The target is a DUF4406 domain-containing protein from Corynebacterium.

Target sequence: MTQIAMYLAGPMTGIPEYNYPTFHAAANKFRAAGYTVLSPAEDEYESQLTAPLPENAEHKYDHYLRLGIEKLLKADAVHMLQGWQSSAGATLEHDIAQKLRLAITYEEPPAS

Starting minibinder sequence: DPRDNRFILDVVPAPDGAVVLRVRVRRMDESQRRLFRRLFAGFEIVGIRNNGGTYEVEARPRAQ

Predicted structure:
Amino acid sequence: MTQIAMYLAGPMTGIPEYNYPTFHAAANKFRAAGYTVLSPAEDEYESQLTAPLPENAEHKYDHYLRLGIEKLLKADAVHMLQGWQSSAGATLEHDIAQKLRLAITYEEPPAS
Amino acid sequence: DPRDNRFILDVVPAPDGAVVLRVRVRRMDESQRRLFRRLFAGFEIVGIRNNGGTYEVEARPRAQ
């Protein structure tokens, strides 16, 4: 019995609560449909509790980006949440997914 | 432009409490068909529409 592992990508920095509620809602929906979900909003609890952050703020960004990329590499598919085009981390993850030929899906954009 | 043929995927509730996968694509080319087959292996299609050149597909988990 093989489940598809889906990584969630989207904007986090600069959004209240690091946009965690959006990631949690998406994870709940896809898990209810039977997917395994890998979310950058979930592993951060363990990483924040166990590993010291670098002395300066720029290493904090690199740390979280590295964690997200590690999860992406374990995934079968990537789901791009709304607003991803304005996020440096999410656009990098999208580019990696394209180059690795991963399955890429997208959240419905808002009506224009 | 490949950006206008993105595989839009959502999970929506059905009135009976089950979950439904909903897909929207403008063109059902080979790459989109391959992606569909991979992601929906455990699902059965319950509706397909072509609405003005956009394919809308709904699928739900197979009853087992």

The structures and binding effects that follow may be plausible, but all were computed rather than measured.

The first variant made the binder replacements R6Q and V11L. R6, in a loop, had rested against target W84 and Y106, and V11, on the first strand, against target K29, F30 and A33. Computed binding went down sharply. Q6 hydrogen-bonded to Y106 but left W84, L11 kept valine's partners, and binder D10 lost its salt bridge to K29. Neither replacement could be blamed alone.

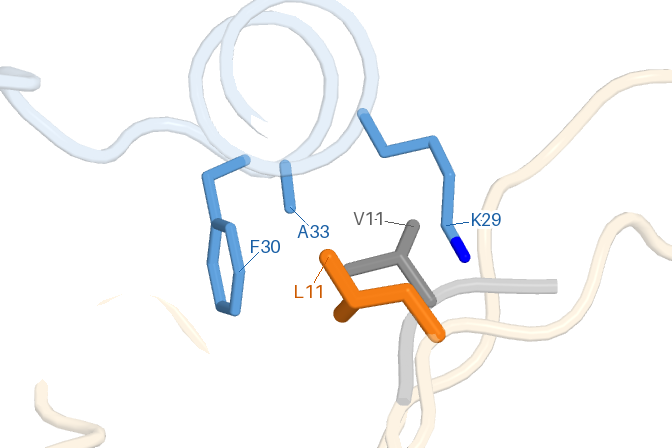
V11L beside target K29, F30 and A33, with the old side chain gray, the new one orange and target residues blue. These views use one predicted model apiece and draw its polar contacts as dashes; the text follows the consensus of the predictions, so the two can differ.

Next came D10N and R24K, at the binder's salt bridges to target K29 and E108, respectively. The pair was predicted to be tolerated, but without a gain the starting design remained the parent sequence. K24 preserved the bridge from the second strand, while N10 hydrogen-bonded to E108, suggesting that the K29 bridge was dispensable.

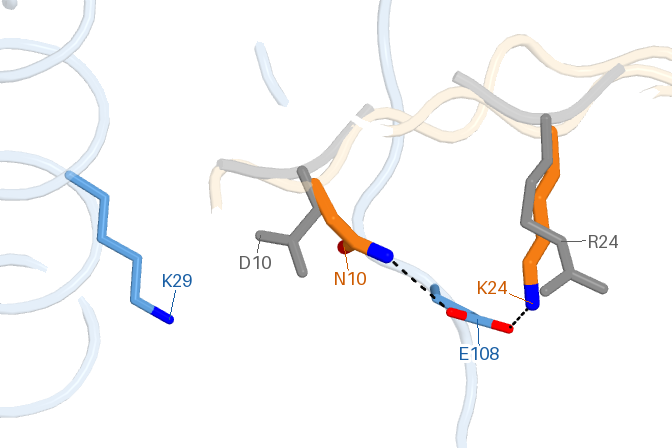
R24K and D10N with target K29 and E108.

D10S and V11P changed the aspartate paired with target K29 and the valine touching target K29, F30 and A33. This variant ranked about level with the parent sequence. S10 only grazed target E108, and P11 retained K29 and F30, so a compact, nonpolar ring apparently could stand in for valine.

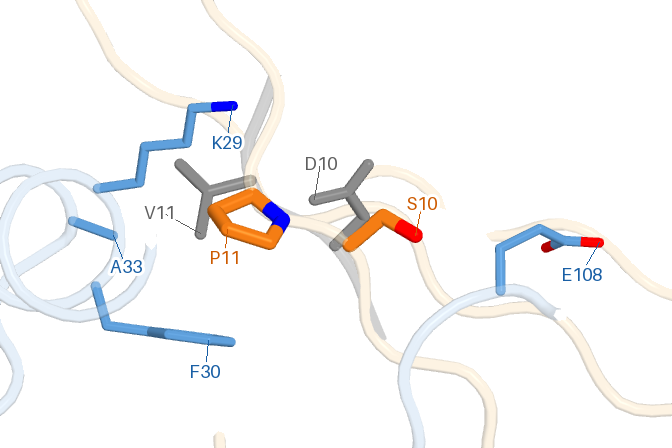
V11P and D10S with target K29, F30, A33 and E108.

F7W and L9K altered binder residues that both touched target T105 and made backbone hydrogen bonds with target Y106; L9 also met target F30. The result was a far poorer predicted binder, with no reliable placement on the target. Burying a charge beside F30 was a plausible cause, though tryptophan might have contributed.

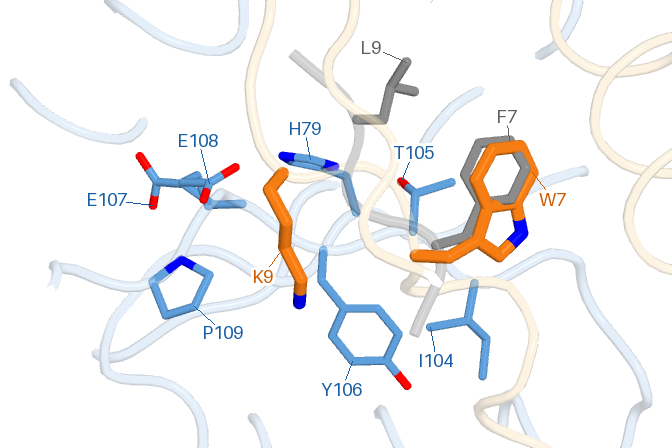
L9K and F7W, overlaid on the earlier pose, with target H79 and I104 through P109.

V19L lengthened a second-strand side chain that lay against target A32 and A33. Computed binding hardly moved. Leucine touched only A32, and its extra carbon seemed to add nothing useful.

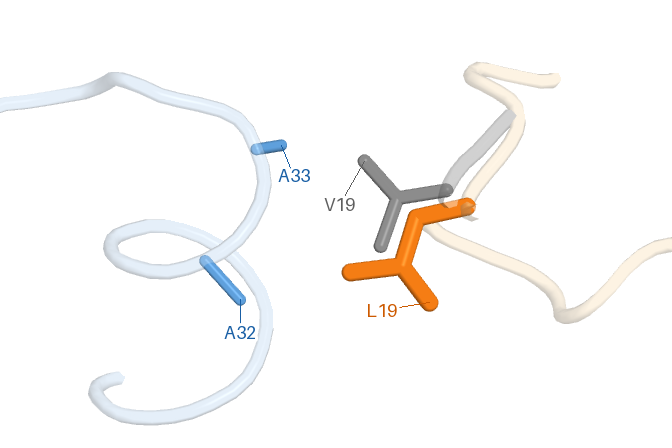
V19L beside target A32 and A33.

On the first strand, I8Y replaced an isoleucine that leaned on target E108. The ranking stayed about the same. Tyrosine spread across target Y106, E107, E108 and P109, a reminder that wider contact need not improve a design.

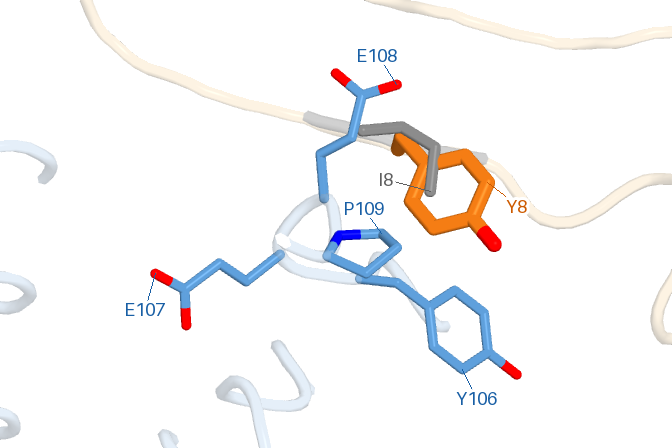
I8Y with target Y106 through P109.

D10Y put an aromatic ring in place of the binder's salt-bridge partner for target K29. It was predicted to weaken binding greatly, and no trustworthy pose emerged. Since asparagine and serine had been accepted here, bulk was a likelier culprit than the missing charge.

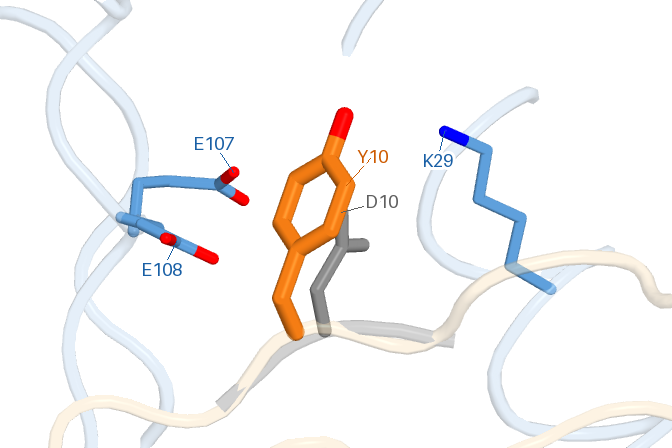
D10Y with target K29, E107 and E108.

Next door, V11Y replaced the valine nestled against target K29, F30 and A33. This variant ranked lower. Tyrosine touched only K29, and binder D10 lost its salt bridge. The ring was probably too large to settle against this target helix.

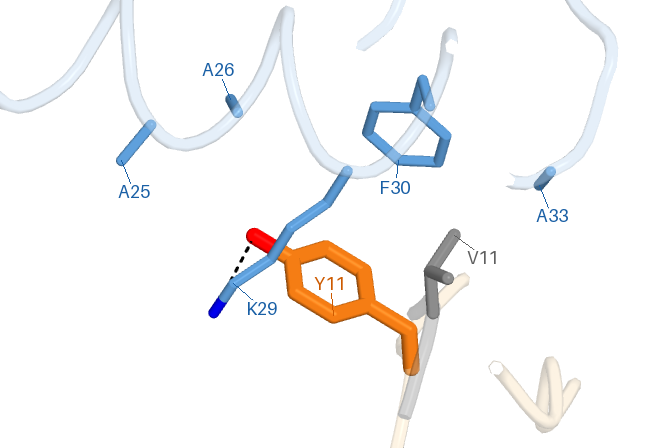
V11Y with target A25, A26, K29, F30 and A33.

L9V shortened the leucine that contacted target F30 and T105 and bonded to the backbone of target Y106. The replacement was predicted to be tolerated. Valine kept all those interactions, although binder R6 left target W84. A smaller hydrophobic side chain seemed sufficient.

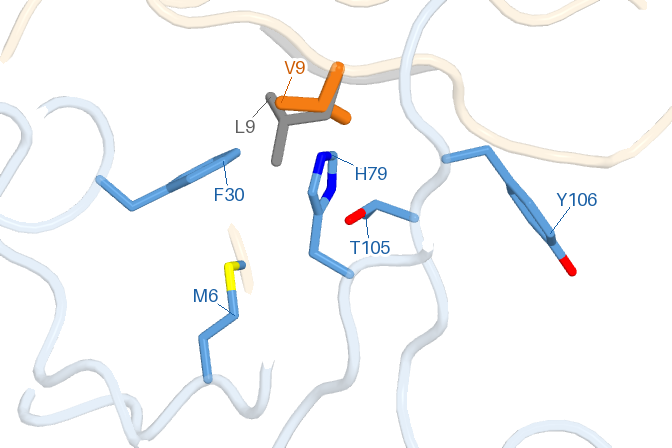
L9V with target M6, F30, H79, T105 and Y106.

D10M came together with L39M. Binder D10 had paired with target K29, while L39, in the binder's helix, had made a backbone hydrogen bond to target Y35. Computed binding fell steeply, leaving the pose uncertain. A long, nonpolar residue at position 10 might have been as awkward as tyrosine, but L39M was never tested alone.

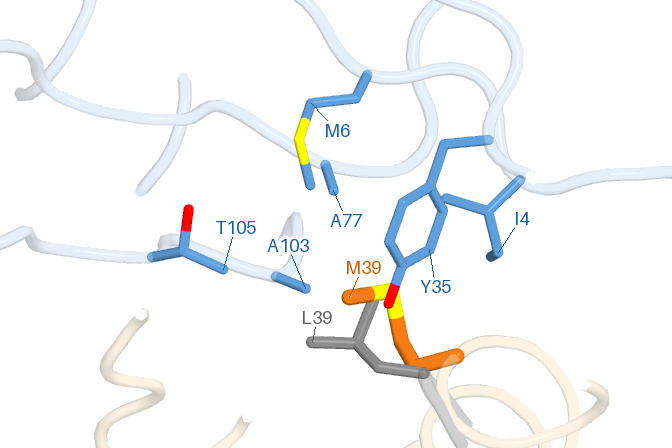
L39M among target I4, M6, Y35, A77, A103 and T105.

L35M and F43H changed a helix residue touching target A103 and a third-strand residue touching target A33 and Y35. Together they were predicted to strengthen binding, and this variant became the parent sequence. M35 stayed on A103, while H43 kept Y35 and hydrogen-bonded to the backbone of A33. Binder L21 also reached target F30 and A33, and binder R38 bonded to the backbone of target R101, although binder R6 left target W84. Histidine's polar ring may have suited the available backbone, but the credit belonged to the pair.

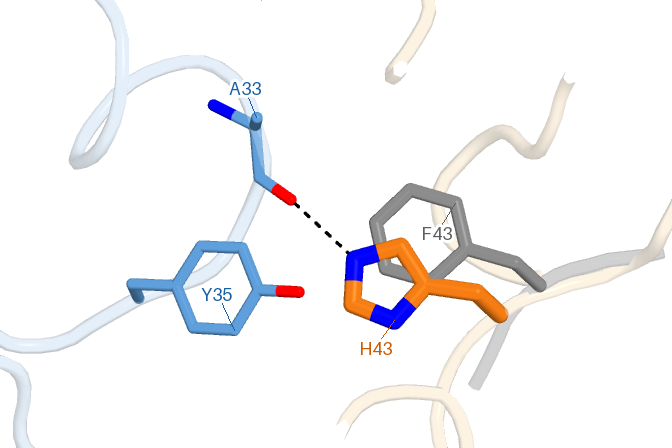
F43H beside target A33 and Y35.

On that background, L9P and V11K replaced the leucine engaging target F30, T105 and Y106 and the valine against target K29, F30 and A33. The combination was predicted to be severely damaging and yielded no dependable complex. Proline lacks a backbone amide hydrogen and may have broken the pairing with Y106, while lysine brought charge to a largely nonpolar patch.

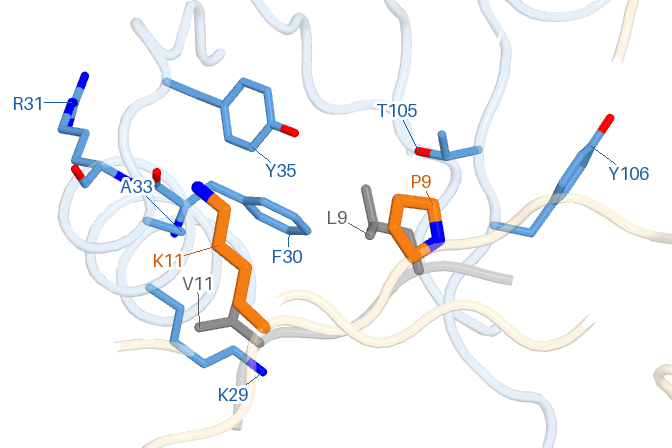
L9P and V11K, overlaid on the earlier pose, near target K29, F30, A33, T105 and Y106.

L9K was then made alone, again removing the leucine that met target F30, T105 and Y106. It ranked far lower, and the binder could not be placed with confidence. Lysine thus did harm without F7W. Given that valine had been accepted, the position appeared to need a hydrophobic side chain.

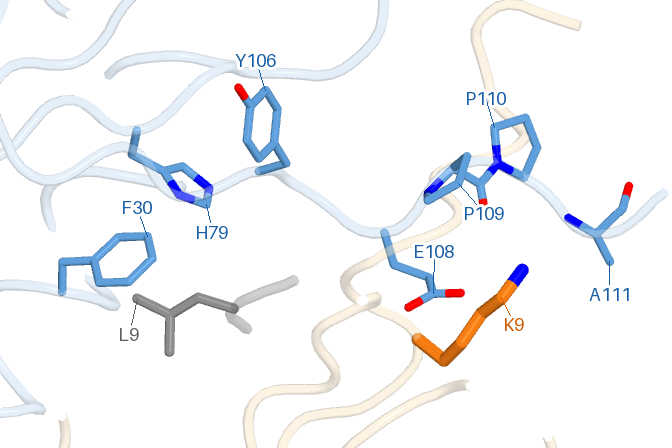
L9K, overlaid on the earlier pose, near target F30, H79, Y106 and E108.

R6E and L21F reversed a charge beside target Y106 and enlarged a second-strand residue lying on target F30, A33 and Y35. This was a poorer predicted binder. Both new residues kept those partners, while binder R38 lost touch with target A103. The contacts did not clearly explain the decline.

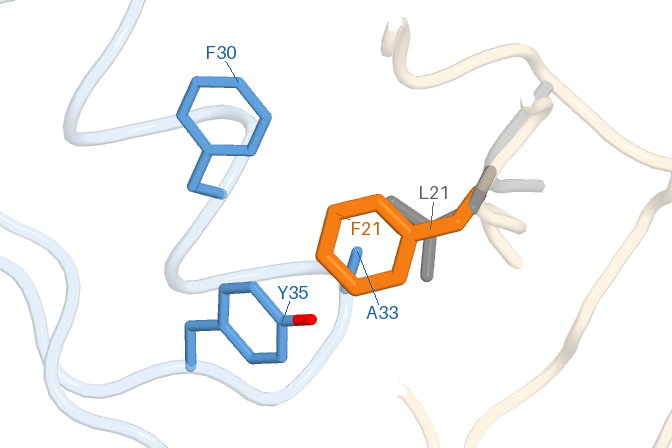
L21F with target F30, A33 and Y35.

R6I and R24W removed the binder arginines that touched target Y106 and formed a salt bridge with target E108. Computed binding went down a long way. The binder shifted: I6 met target T105 and took over the backbone bond to Y106 from binder F7, which slid toward target E108 and P109. W24 also lay against P109. The altered alignment and the lost salt bridge may both have been costly.

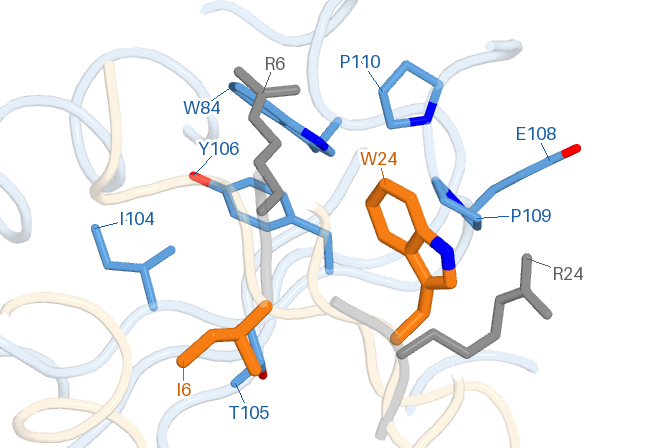
R6I and R24W near target W84, T105, Y106, E108 and P109.

R24K returned, now with F40Y. Binder R24 had paired with target E108, and F40, in the helix, had only brushed target Y35. The variant ranked much lower. K24 found no lasting partner, Y40 scarcely reached target I4, binder L21 lost target F30 and A33, and binder H43 lost Y35. The earlier tolerance of R24K cast suspicion on tyrosine, although the parent sequence and accompanying replacement had differed.

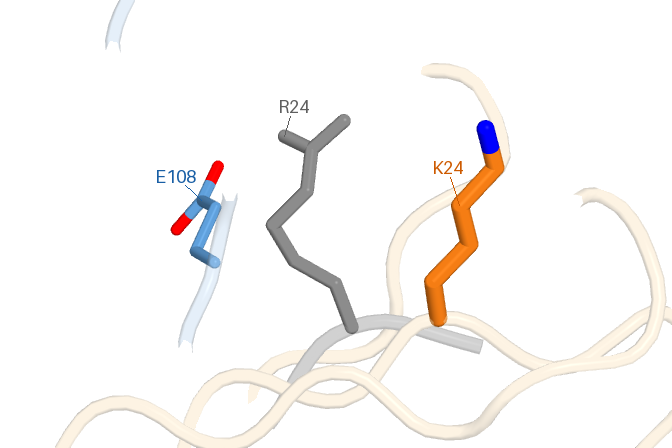
R24K beside target E108.

V23L enlarged a second-strand residue that had no persistent contact with the target. It was predicted to be advantageous and joined the parent sequence. Leucine made no persistent contact either, but binder R38 traded target R101 and A103 for a salt bridge with target D76, and binder L39 moved its packing from A103 to target Y35. The benefit was presumably indirect, perhaps through internal packing that adjusted the binder's helix.

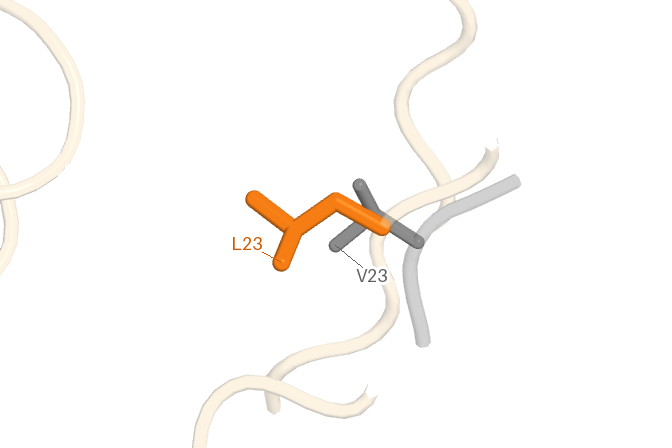
V23L, with no target residue near enough to be drawn.

F7L replaced the loop residue that touched target T105 and paired with the backbone of target Y106. Computed binding was essentially unchanged, and phenylalanine stayed. Leucine preserved both interactions, suggesting that neither required an aromatic ring.

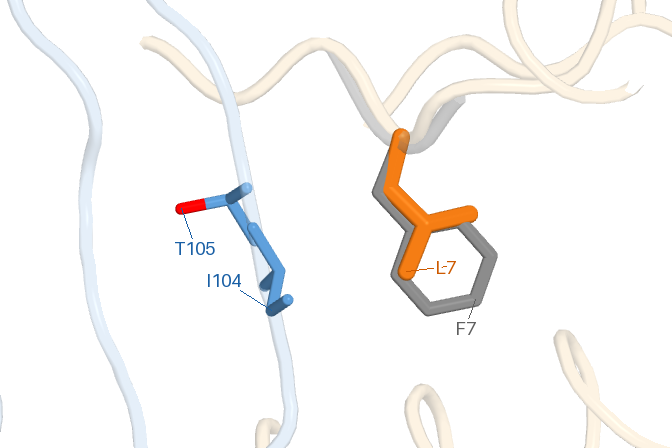
F7L beside target I104 and T105.

I8L moved the branch point of the side chain resting on target E108. The variant ranked alongside the parent sequence and was not kept. Leucine still touched E108, and binder R22 gained a salt bridge to it, apparently with little net benefit.

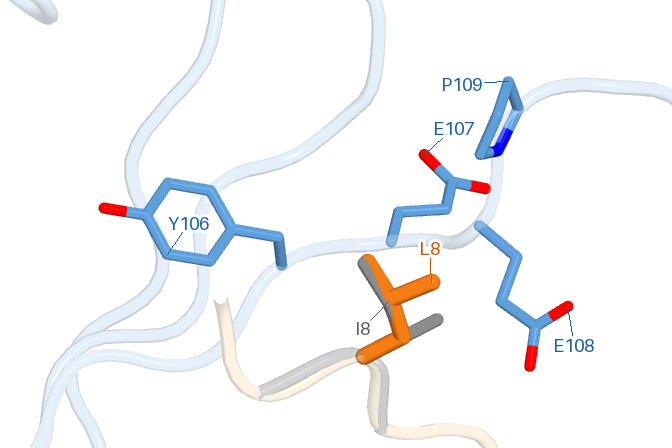
I8L with target Y106 through P109.

The best design overall therefore carried L35M, F43H and V23L. It ranked higher than the start, with a confidently modelled interface.

Final sequence: DPRDNRFILDVVPAPDGAVVLRLRVRRMDESQRRMFRRLFAGHEIVGIRNNGGTYEVEARPRAQ

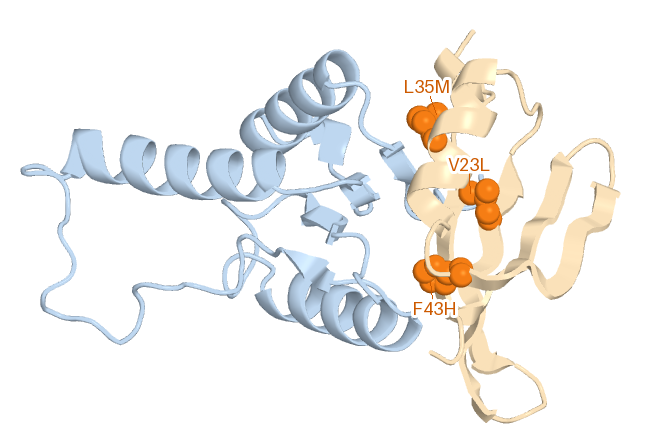
The final complex, with the target pale blue, the binder pale orange and the side chains that differ from the start as orange spheres.

So what did this target want from a binder? The predictions favored backbone pairing from binder positions 7 and 9 to target Y106, alongside hydrophobic cover for target F30, A33 and Y35. On the binder, that meant phenylalanine or leucine at 7, leucine or valine at 9, something compact at 11, and leucine retained at 21. Positions 8 and 19 were more forgiving. The best design also kept binder R6 against target Y106 and binder R24 paired with target E108. It combined binder M35 on target A103 with binder H43 at the backbone of target A33, while leucine at binder position 23 seemed to help binder R38 reach target D76.

The predictions argued against lysine at binder position 9 and tyrosine at 10 or 11, although small polar residues were acceptable at 10. Proline at 9, phenylalanine at 21, tryptophan at 24, tyrosine at 40 and replacements of binder R6 also called for caution, with less certainty because each was tried only alongside another change.